Student: The target is a Ferrimonas protein annotated as "Replication region DNA-binding N-term", possibly just one domain of it: MNQDILLALAKLHHQGHEVTLARLKGAATGRHPMPALIQAIKAYQADPQAVLAQLPLPETPPSPAPQQEDRLAQLERQVALLSARLEALEAKLR

The starting binder is an antibody Fv: VH: EVQLVESGGGLVQPGGSLRLSCAASGFTVRNHPIHWVRQAPGKGLEWVAYISVSFGGISYADSVKGRFTISADTSKNTAYLQMNSLRAEDTAVYYCARFDYANGKYNFYWGQGTLVTVSS VL: DIQMTQSPSSLSASVGDRVTITCRASQSISSTLAWYQQKPGKAPKLLIYSASSLASGVPSRFSGSRSGTDFTLTISSLQPEDFATYYCQQYFKRPYTFGQGTKVEIK

This is the structural model for those sequences.
């Protein structure tokens, strides 16, 4: 499927618009033959998620989400910072 | 490994507000839509809200439109559900989830849920 | 919105029984239907996706089928760990609606 048509399908789908010929023609950059737009709509209606998966997303190496142990350390650090801030505020309220 | 962890649930009075968080790991919320689904005690599952950061798509169930706001902070890899004007019928366990196609199959990941109780 | 009509709402069965649960979609959803198992206090667990594809780690006694807008989950020989509530979900278009659930209880 043409990448411009695929991007338009993805935009319409994720923004919650019904995929119609008029909307697809308006959303796709450039001119496209009517048979290509109709075929794209048919493919989308058969399995929307499988069609949209053809769109390559930028592959950034996943930042490792903190492992559960790293998450505990992160939370402990946040608690320590909040505790220090509370102590500073309490010192000012004397 | 793909994980979703909800937080921010609790007890709130009718008319109050609460913000739920969905911390994602093993994927980015920038590239993968996040859904919120809720389940009232003893009841079935109800889809609530959706966000796609990459395409700027946001949608809500009619039951929460105008009261709930979904958002995302990609720097924290976290989605949020801001719930305002809460009602007793909003009492539920709230799940965040990822429902999308990758690697030739559908991937359905659910968090553990966070309980929201709206009661006088 | 796409309505998912699930039946029955509950059933009683014995270990070893063949159990059949159905969902009907209010319009065509192709095969974009999932089946979940849920036990009390737990998140739903995926059993079947794409109407008939078995999710990883799910026993082969679970199967799914489609006939038009009618979808069926079958448990060929019910086991003690299968007493739970089952939901269908369409993921064809948002809102991704669920059936009302079927509680499978011990007879």
């Amino acid at each position: 499927m043409n990448q411009d048509i695929l991007l338009a399908l993805a935009k319409l789908h994720h923004q919650g618009h019904e995929v119609t010929l008029a909307r697809l023609k308006g959303a796709a950059t450039g001119r496209h033959p009517m048979p290509a737009l109709i075929q794209a709509i048919k493919a989308y209606q058969a399995d929307p998620q499988a069609v949209l998966a053809q769109l390559p997303l930028p592959e950034t190496p996943p930042s490792p989400a903190p492992q559960q142990e790293d998450r505990l350390a992160q939370l402990e650090r946040q608690v320590a910072l909040l505790s220090a801030r509370l102590e500073a505020l309490e010192a000012k309220l004397r | 490994e793909v994980q979703l962890v909800e937080s921010g649930g609790g007890l709130v009075q009718p008319g109050g507000s609460l913000r739920l968080s969905c911390a994602a790991s093993g994927f980015t919320v920038r590239n993968h839509p996040i859904h919120w689904v809720r389940q009232a005690p003893g009841k079935g599952l109800e889809w609530v809200a959706y966000i796609s950061v990459s395409f700027g798509g946001i949608s809500y169930a009619d039951s929460v439109k105008g009261r709930f706001t979904i958002s995302a902070d990609t720097s924290k890899n976290t989605a949020y559900l801001q719930m305002n004007s809460l009602r007793a019928e909003d009492t539920a366990v709230y799940y965040c989830a990822r429902f999308d196609y990758a690697n030739g199959k559908y991937n359905f990941y659910w968090g553990q849920g966070t309980l929201v109780t709206v009661s006088s | 919105d796409i309505q998912m009509t699930q039946s029955p709402s509950s059933l009683s069965a014995s270990v070893g029984d063949r159990v059949t649960i159905t969902c009907r979609a209010s319009q065509s959803i192709s095969s974009t239907l999932a089946w979940y198992q849920q036990k009390p206090g737990k998140a739903p667990k995926l059993l079947i996706y794409s109407a008939s594809s078995l999710a990883s780690g799910v026993p082969s006694r679970f199967s799914g089928s489609r006939s038009g807008t009618d979808f069926t989950l079958t448990i060929s020989s019910l086991q003690p760990e299968d007493f739970a509530t089952y939901y269908c979900q369409q993921y064809f278009k948002r809102p991704y609606t669920f059936g009302q659930g079927t509680k499978v209880e011990i007879k």

Where do they meet?

Tutor: Along a helical stretch from L7 to Q15, another around Q45 to A53, and the loop from L55 to P61. These unprefixed residues are the target's, while H: and L: mark the antibody's heavy and light chains, each numbered sequentially. All structures and effects here come from computation, not experiment.

Initially, H:F55 lies against L7, A10, K11, H14 and L55, while H:Y50, H:S52 and L:R94 gather around H14. H:Y101, H:Y106 and L:Y96 meet Q49.

Student: What does L:T32S do in CDR-L1?

Tutor: It is predicted to impair binding. The threonine only grazes D47, yet with serine the mutant has no reliable placement on the target. That faint contact doesn't explain the result, and the starting design remains the current lead.

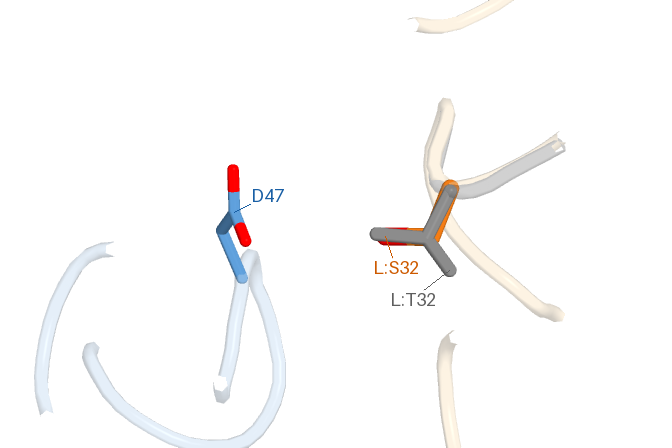
L:T32S near D47, overlaid on the earlier pose, with the old side chain gray, the new one orange and target residues blue. Dashes in these pictures mark polar contacts in a single prediction; the description keeps to bonds found in a majority of the models.

Student: And H:Y101T, in CDR-H3?

Tutor: That mutant is a far better predicted binder and becomes the current lead. Tyrosine rests against Q49, A50 and A53; threonine keeps the A53 contact and hydrogen-bonds to Q49's side chain and backbone. The pose shifts, bringing H:A102 against L57 and pairing the backbone of H:N103 with A53 and L55, while H:Y106 lets go of D47 and Q49, and L:F92 of Q45. A short, polar side chain probably lets the loop settle closer.

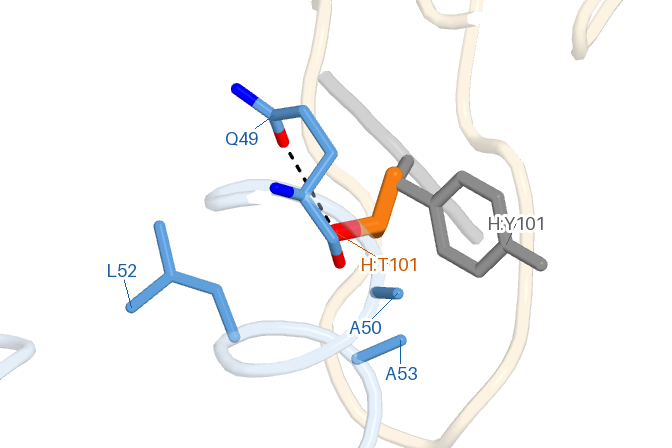
H:Y101T with Q49, A50, L52 and A53.

Student: What about H:T101F at the same position?

Tutor: It is predicted to destabilize the complex severely. No dependable pose emerges. Phenylalanine restores a bulky ring and lacks the hydroxyl that bonds to Q49, either of which could matter. Threonine stays.

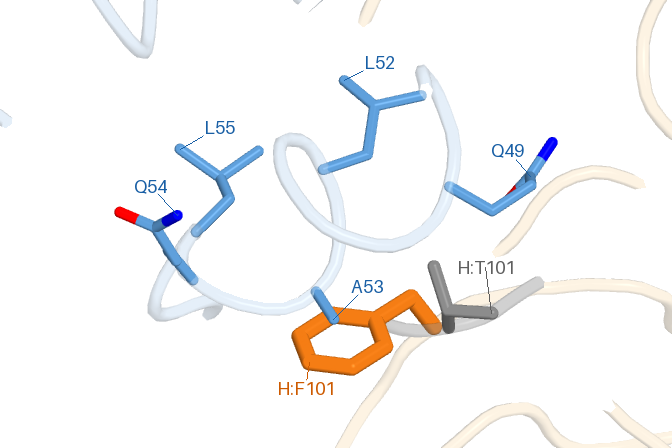
H:T101F overlaid on the earlier pose, with Q49, L52, A53, Q54 and L55.

Student: How does H:S52Y fare in CDR-H2?

Tutor: Predicted binding is essentially unchanged. Tyrosine leans on H14 as serine does, the pose moves, and L:R94 loses its hydrogen bond to the H14 backbone. There seems to be room for a ring but no net benefit, so serine is kept.

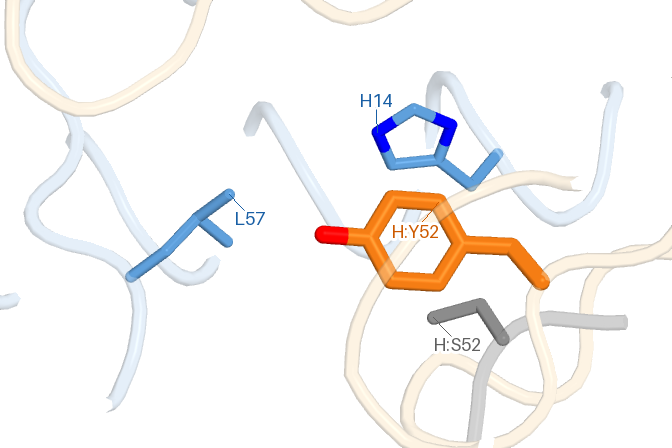
H:S52Y with H14 and L57.

Student: What happens with H:N103T in CDR-H3?

Tutor: It gives a poorer predicted binder and is dropped. Asparagine pairs its backbone with A53 and L55, touches P56 and L57, and hydrogen-bonds to the L57 backbone. Threonine merely brushes A53, and in the altered pose H:T101 loses its hold on Q49 and A53. Branching next to the backbone may disfavor the loop shape these contacts need.

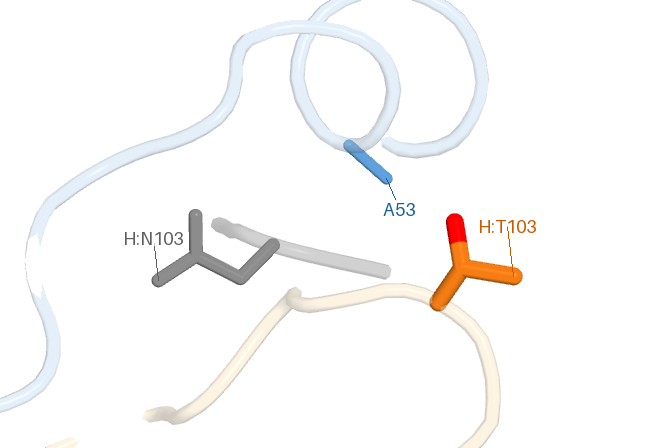
H:N103T near A53, with the old binder overlaid on the new pose.

Student: And L:S30P + L:R94K, in CDR-L1 and CDR-L3?

Tutor: Together they are predicted to impair binding, so neither is kept. Proline adds contact with A46 to serine's contact with D47. Lysine retains arginine's hydrogen bond to the H13 backbone but not the one to H14, perhaps because its single amino group spans less. Either replacement could be responsible.

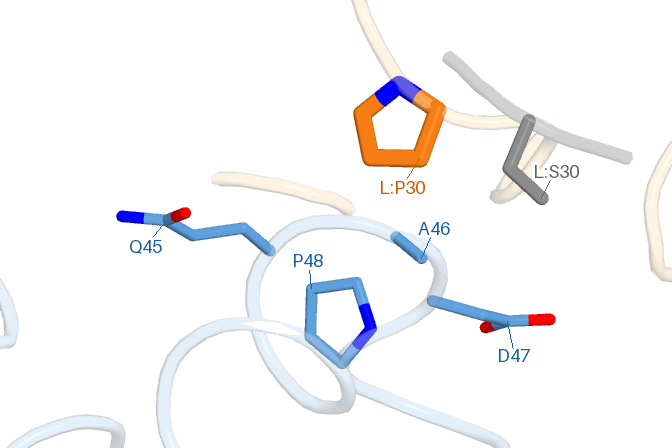
L:S30P with Q45, A46, D47 and P48.

Student: What comes of H:S52N + H:T101R?

Tutor: A much poorer predicted binder, which is set aside. Asparagine gains a hydrogen bond to H14, but arginine keeps only the A53 contact and gives up the bonds to Q49. As the binder shifts, H:F55 leaves L55 and H:N103 loses its backbone pairing. Arginine's length is a plausible cause, though this pair doesn't isolate it.

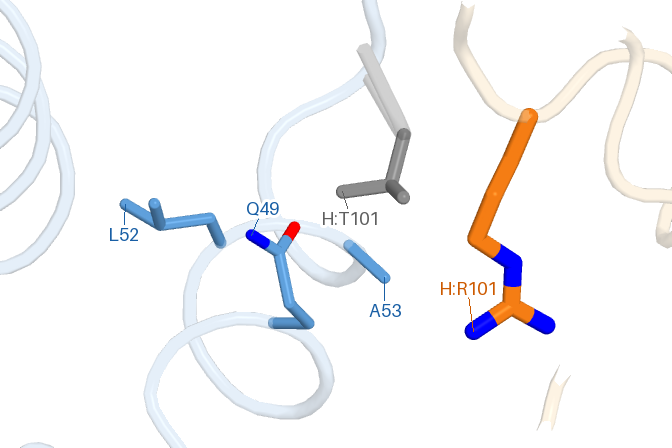
H:T101R with Q49, L52 and A53.

Student: What about H:A102L, also in CDR-H3?

Tutor: It is predicted to destabilize the complex, so alanine stays. Alanine sits against L57, whereas leucine finds no lasting partner. On either side, H:T101 and H:N103 lose hydrogen bonds to the backbones of Q49 and L57, respectively. The extra bulk seems to unsettle the loop.

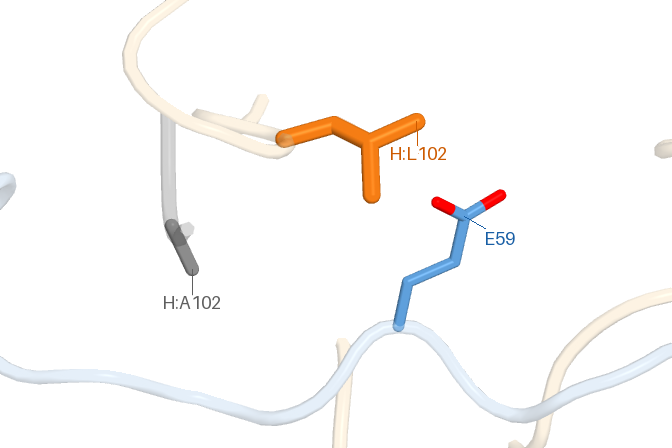
H:A102L near E59, with the old binder overlaid on the new pose.

Student: How does H:P33L turn out in CDR-H1?

Tutor: It is predicted to impair binding greatly and is discarded. Proline has only a glancing contact with H14, yet the leucine mutant cannot be placed with confidence. Contacts say little here; proline's compact, rigid ring may help shape the surface facing H14.

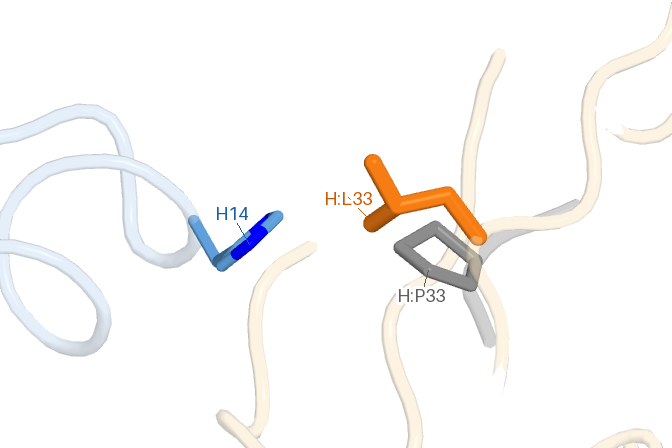
H:P33L overlaid on the earlier pose, near H14.

Student: And H:F55Q in CDR-H2?

Tutor: The mutant is a far poorer predicted binder. Phenylalanine nestles among A10, K11, H14 and L55, with its backbone bonded to Q15, while glutamine yields no credible pose. A polar amide is probably a poor substitute for a ring against these largely nonpolar surfaces, which include lysine's hydrocarbon stem. Phenylalanine stays.

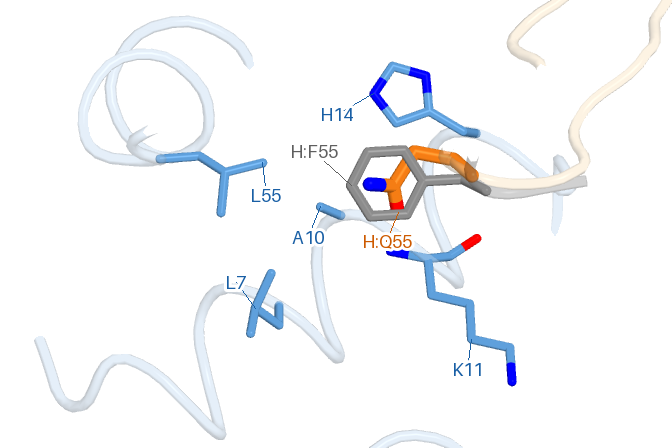
H:F55Q overlaid on the earlier pose, with L7, A10, K11, H14 and L55.

Student: What does H:G57Y + H:T101V do?

Tutor: The pair is predicted to impair binding and isn't carried forward. Tyrosine turns glycine's faint contact with H14 and Q15 into real packing, with a hydrogen bond to Q15. Valine resembles threonine in shape and touches Q49 and A53, but has no hydroxyl to bond with. The shifted pose brings new contacts with L57, Q45 and H13, while separating H:F55 from Q15, H:A102 from L57 and the H:N103 backbone from A53. The missing hydroxyl may matter, but so may the tyrosine.

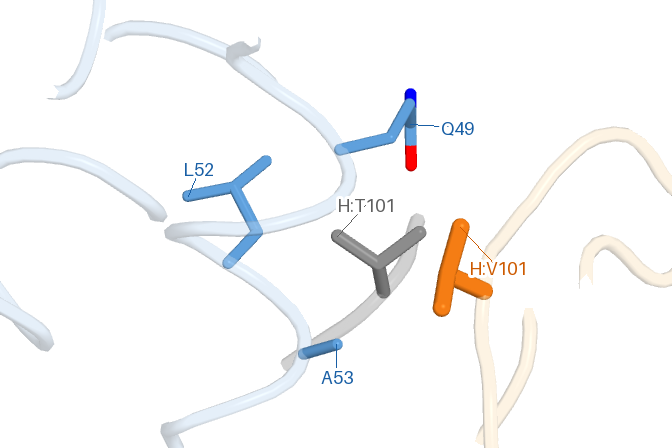
H:T101V with Q49, L52 and A53.

Student: What about H:G56R in CDR-H2?

Tutor: It is predicted to destabilize the complex sharply and is rejected. Glycine just skims Q15, and with arginine no trustworthy pose is found. Repulsion from nearby K11 is one possible reason, though the contacts don't establish it.

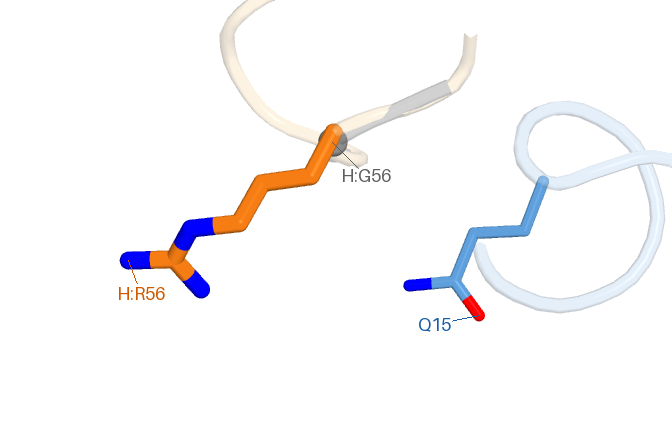
H:G56R overlaid on the earlier pose, near Q15.

Student: And H:F55K + L:R94S?

Tutor: This is a much poorer predicted binder, and the current lead stands. The pair removes both the ring lying among A10, K11, H14 and L55 and the arginine bonded to the H13 and H14 backbone, leaving no convincing pose. The earlier glutamine result suggests that losing H:F55 could suffice, but serine's share is unknown.

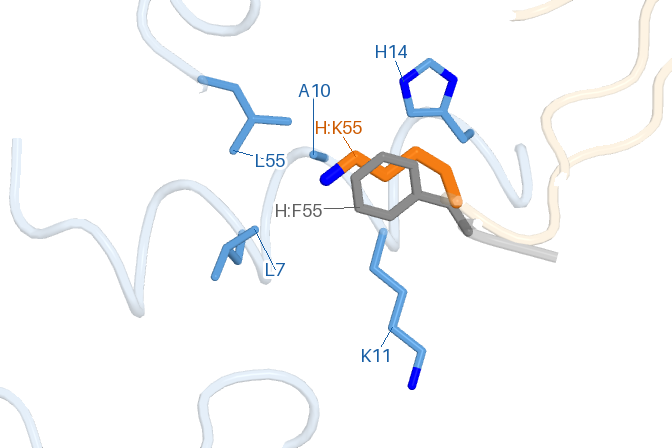
H:F55K overlaid on the earlier pose, with L7, A10, K11, H14 and L55.

Student: How does H:N31Y + H:G56E fare?

Tutor: It is predicted to improve binding and becomes the current lead. In CDR-H1, asparagine scarcely reaches L57 and P58, whereas tyrosine lies against them, and neighboring H:H32 gains contact with E59. An aromatic ring suits leucine and proline surfaces. Glutamate only skims Q15, as glycine does, so this position can take a side chain. The tyrosine's contribution is more visible, but the credit can't be divided.

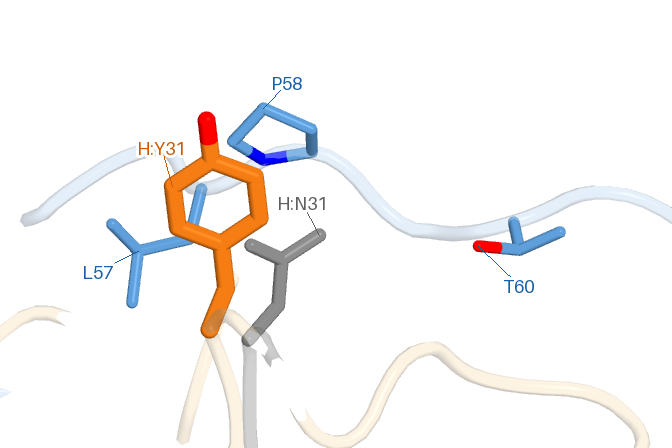
H:N31Y with L57, P58 and T60.

Student: What happens with H:S52G + H:T101F?

Tutor: The combination is predicted to destabilize the complex, so both are dropped. Glycine loses serine's contact with H14. Phenylalanine touches Q49 and A53 but cannot make threonine's hydrogen bond to the Q49 backbone. That fits the earlier phenylalanine result, although glycine may contribute too.

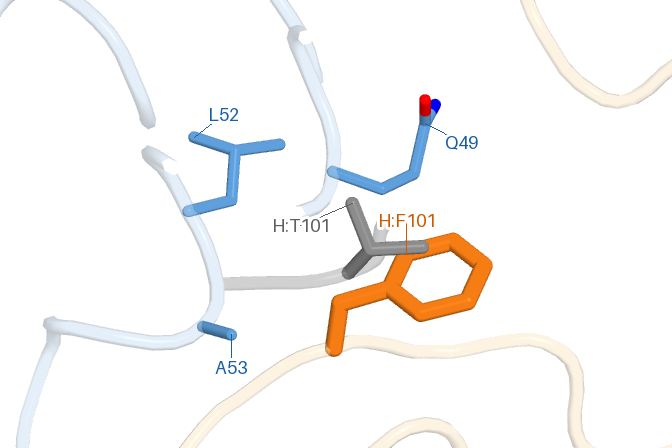
H:T101F with Q49, L52 and A53.

Student: And L:R94L in CDR-L3?

Tutor: It makes a better predicted binder, now the current lead. Arginine's hydrogen bonds to the H13 and H14 backbone give way to leucine resting against both histidines. H:Y50 switches its hydrogen bond from H14's side chain to its backbone, L:Y96 bonds to H13, and H:E56 forms a salt bridge with K11. Leucine seems to supply a nonpolar surface while its neighbors take over the polar work.

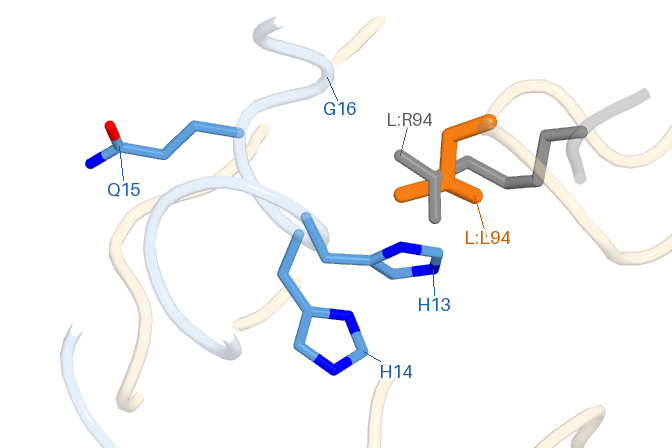
L:R94L with H13, H14, Q15 and G16.

Student: What about H:Y50N in CDR-H2?

Tutor: It is predicted to leave binding about the same, so tyrosine stays. Asparagine hardly reaches H14, giving up tyrosine's packing and hydrogen bond, and L:L94 loses contact with H13. Meanwhile, H:A102 meets L57 and H:N103 pairs its backbone with A53 and L55, which may compensate.

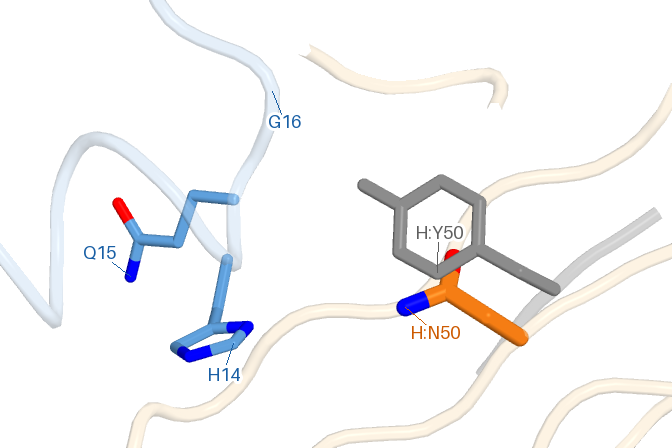
H:Y50N with H14, Q15 and G16.

Student: Which design comes out best overall?

Tutor: The one carrying H:N31Y + H:G56E + H:Y101T + L:R94L, a far better predicted binder than the start, with a confidently modelled interface: VH: EVQLVESGGGLVQPGGSLRLSCAASGFTVRYHPIHWVRQAPGKGLEWVAYISVSFEGISYADSVKGRFTISADTSKNTAYLQMNSLRAEDTAVYYCARFDTANGKYNFYWGQGTLVTVSS VL: DIQMTQSPSSLSASVGDRVTITCRASQSISSTLAWYQQKPGKAPKLLIYSASSLASGVPSRFSGSRSGTDFTLTISSLQPEDFATYYCQQYFKLPYTFGQGTKVEIK

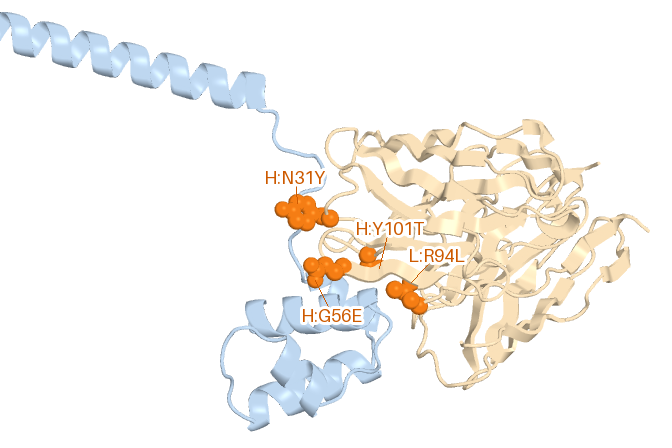
The whole final complex, with the target pale blue, the binder pale orange and side chains that differ from the start as orange spheres.

Student: So what does this target want from a binder?

Tutor: Around A10, K11, H14 and L55, the predictions favor an aromatic ring at H:55 over a polar or charged side chain. Against H13 and H14, they favor leucine at L:94, with L:Y96 supplying a hydrogen bond. H:50 and H:52 appear more tolerant.

At Q49, they favor a small side chain with a hydroxyl, threonine at H:101, followed by the compact H:A102 and by H:N103, which bonds to the target's loop. The ring of H:Y31 against L57 and P58 and the acid of H:E56 near K11 are favored as a pair. Salt bridges from H:R98 to E59 and from L:K93 to E18 also appear in the final model, though no mutant probes them.

The predictions argue against bulk at H:101 and H:102, threonine at H:103 and arginine at H:56. They also favor leaving H:P33 and L:T32 alone, since even residues with little direct contact can matter to the modelled fit.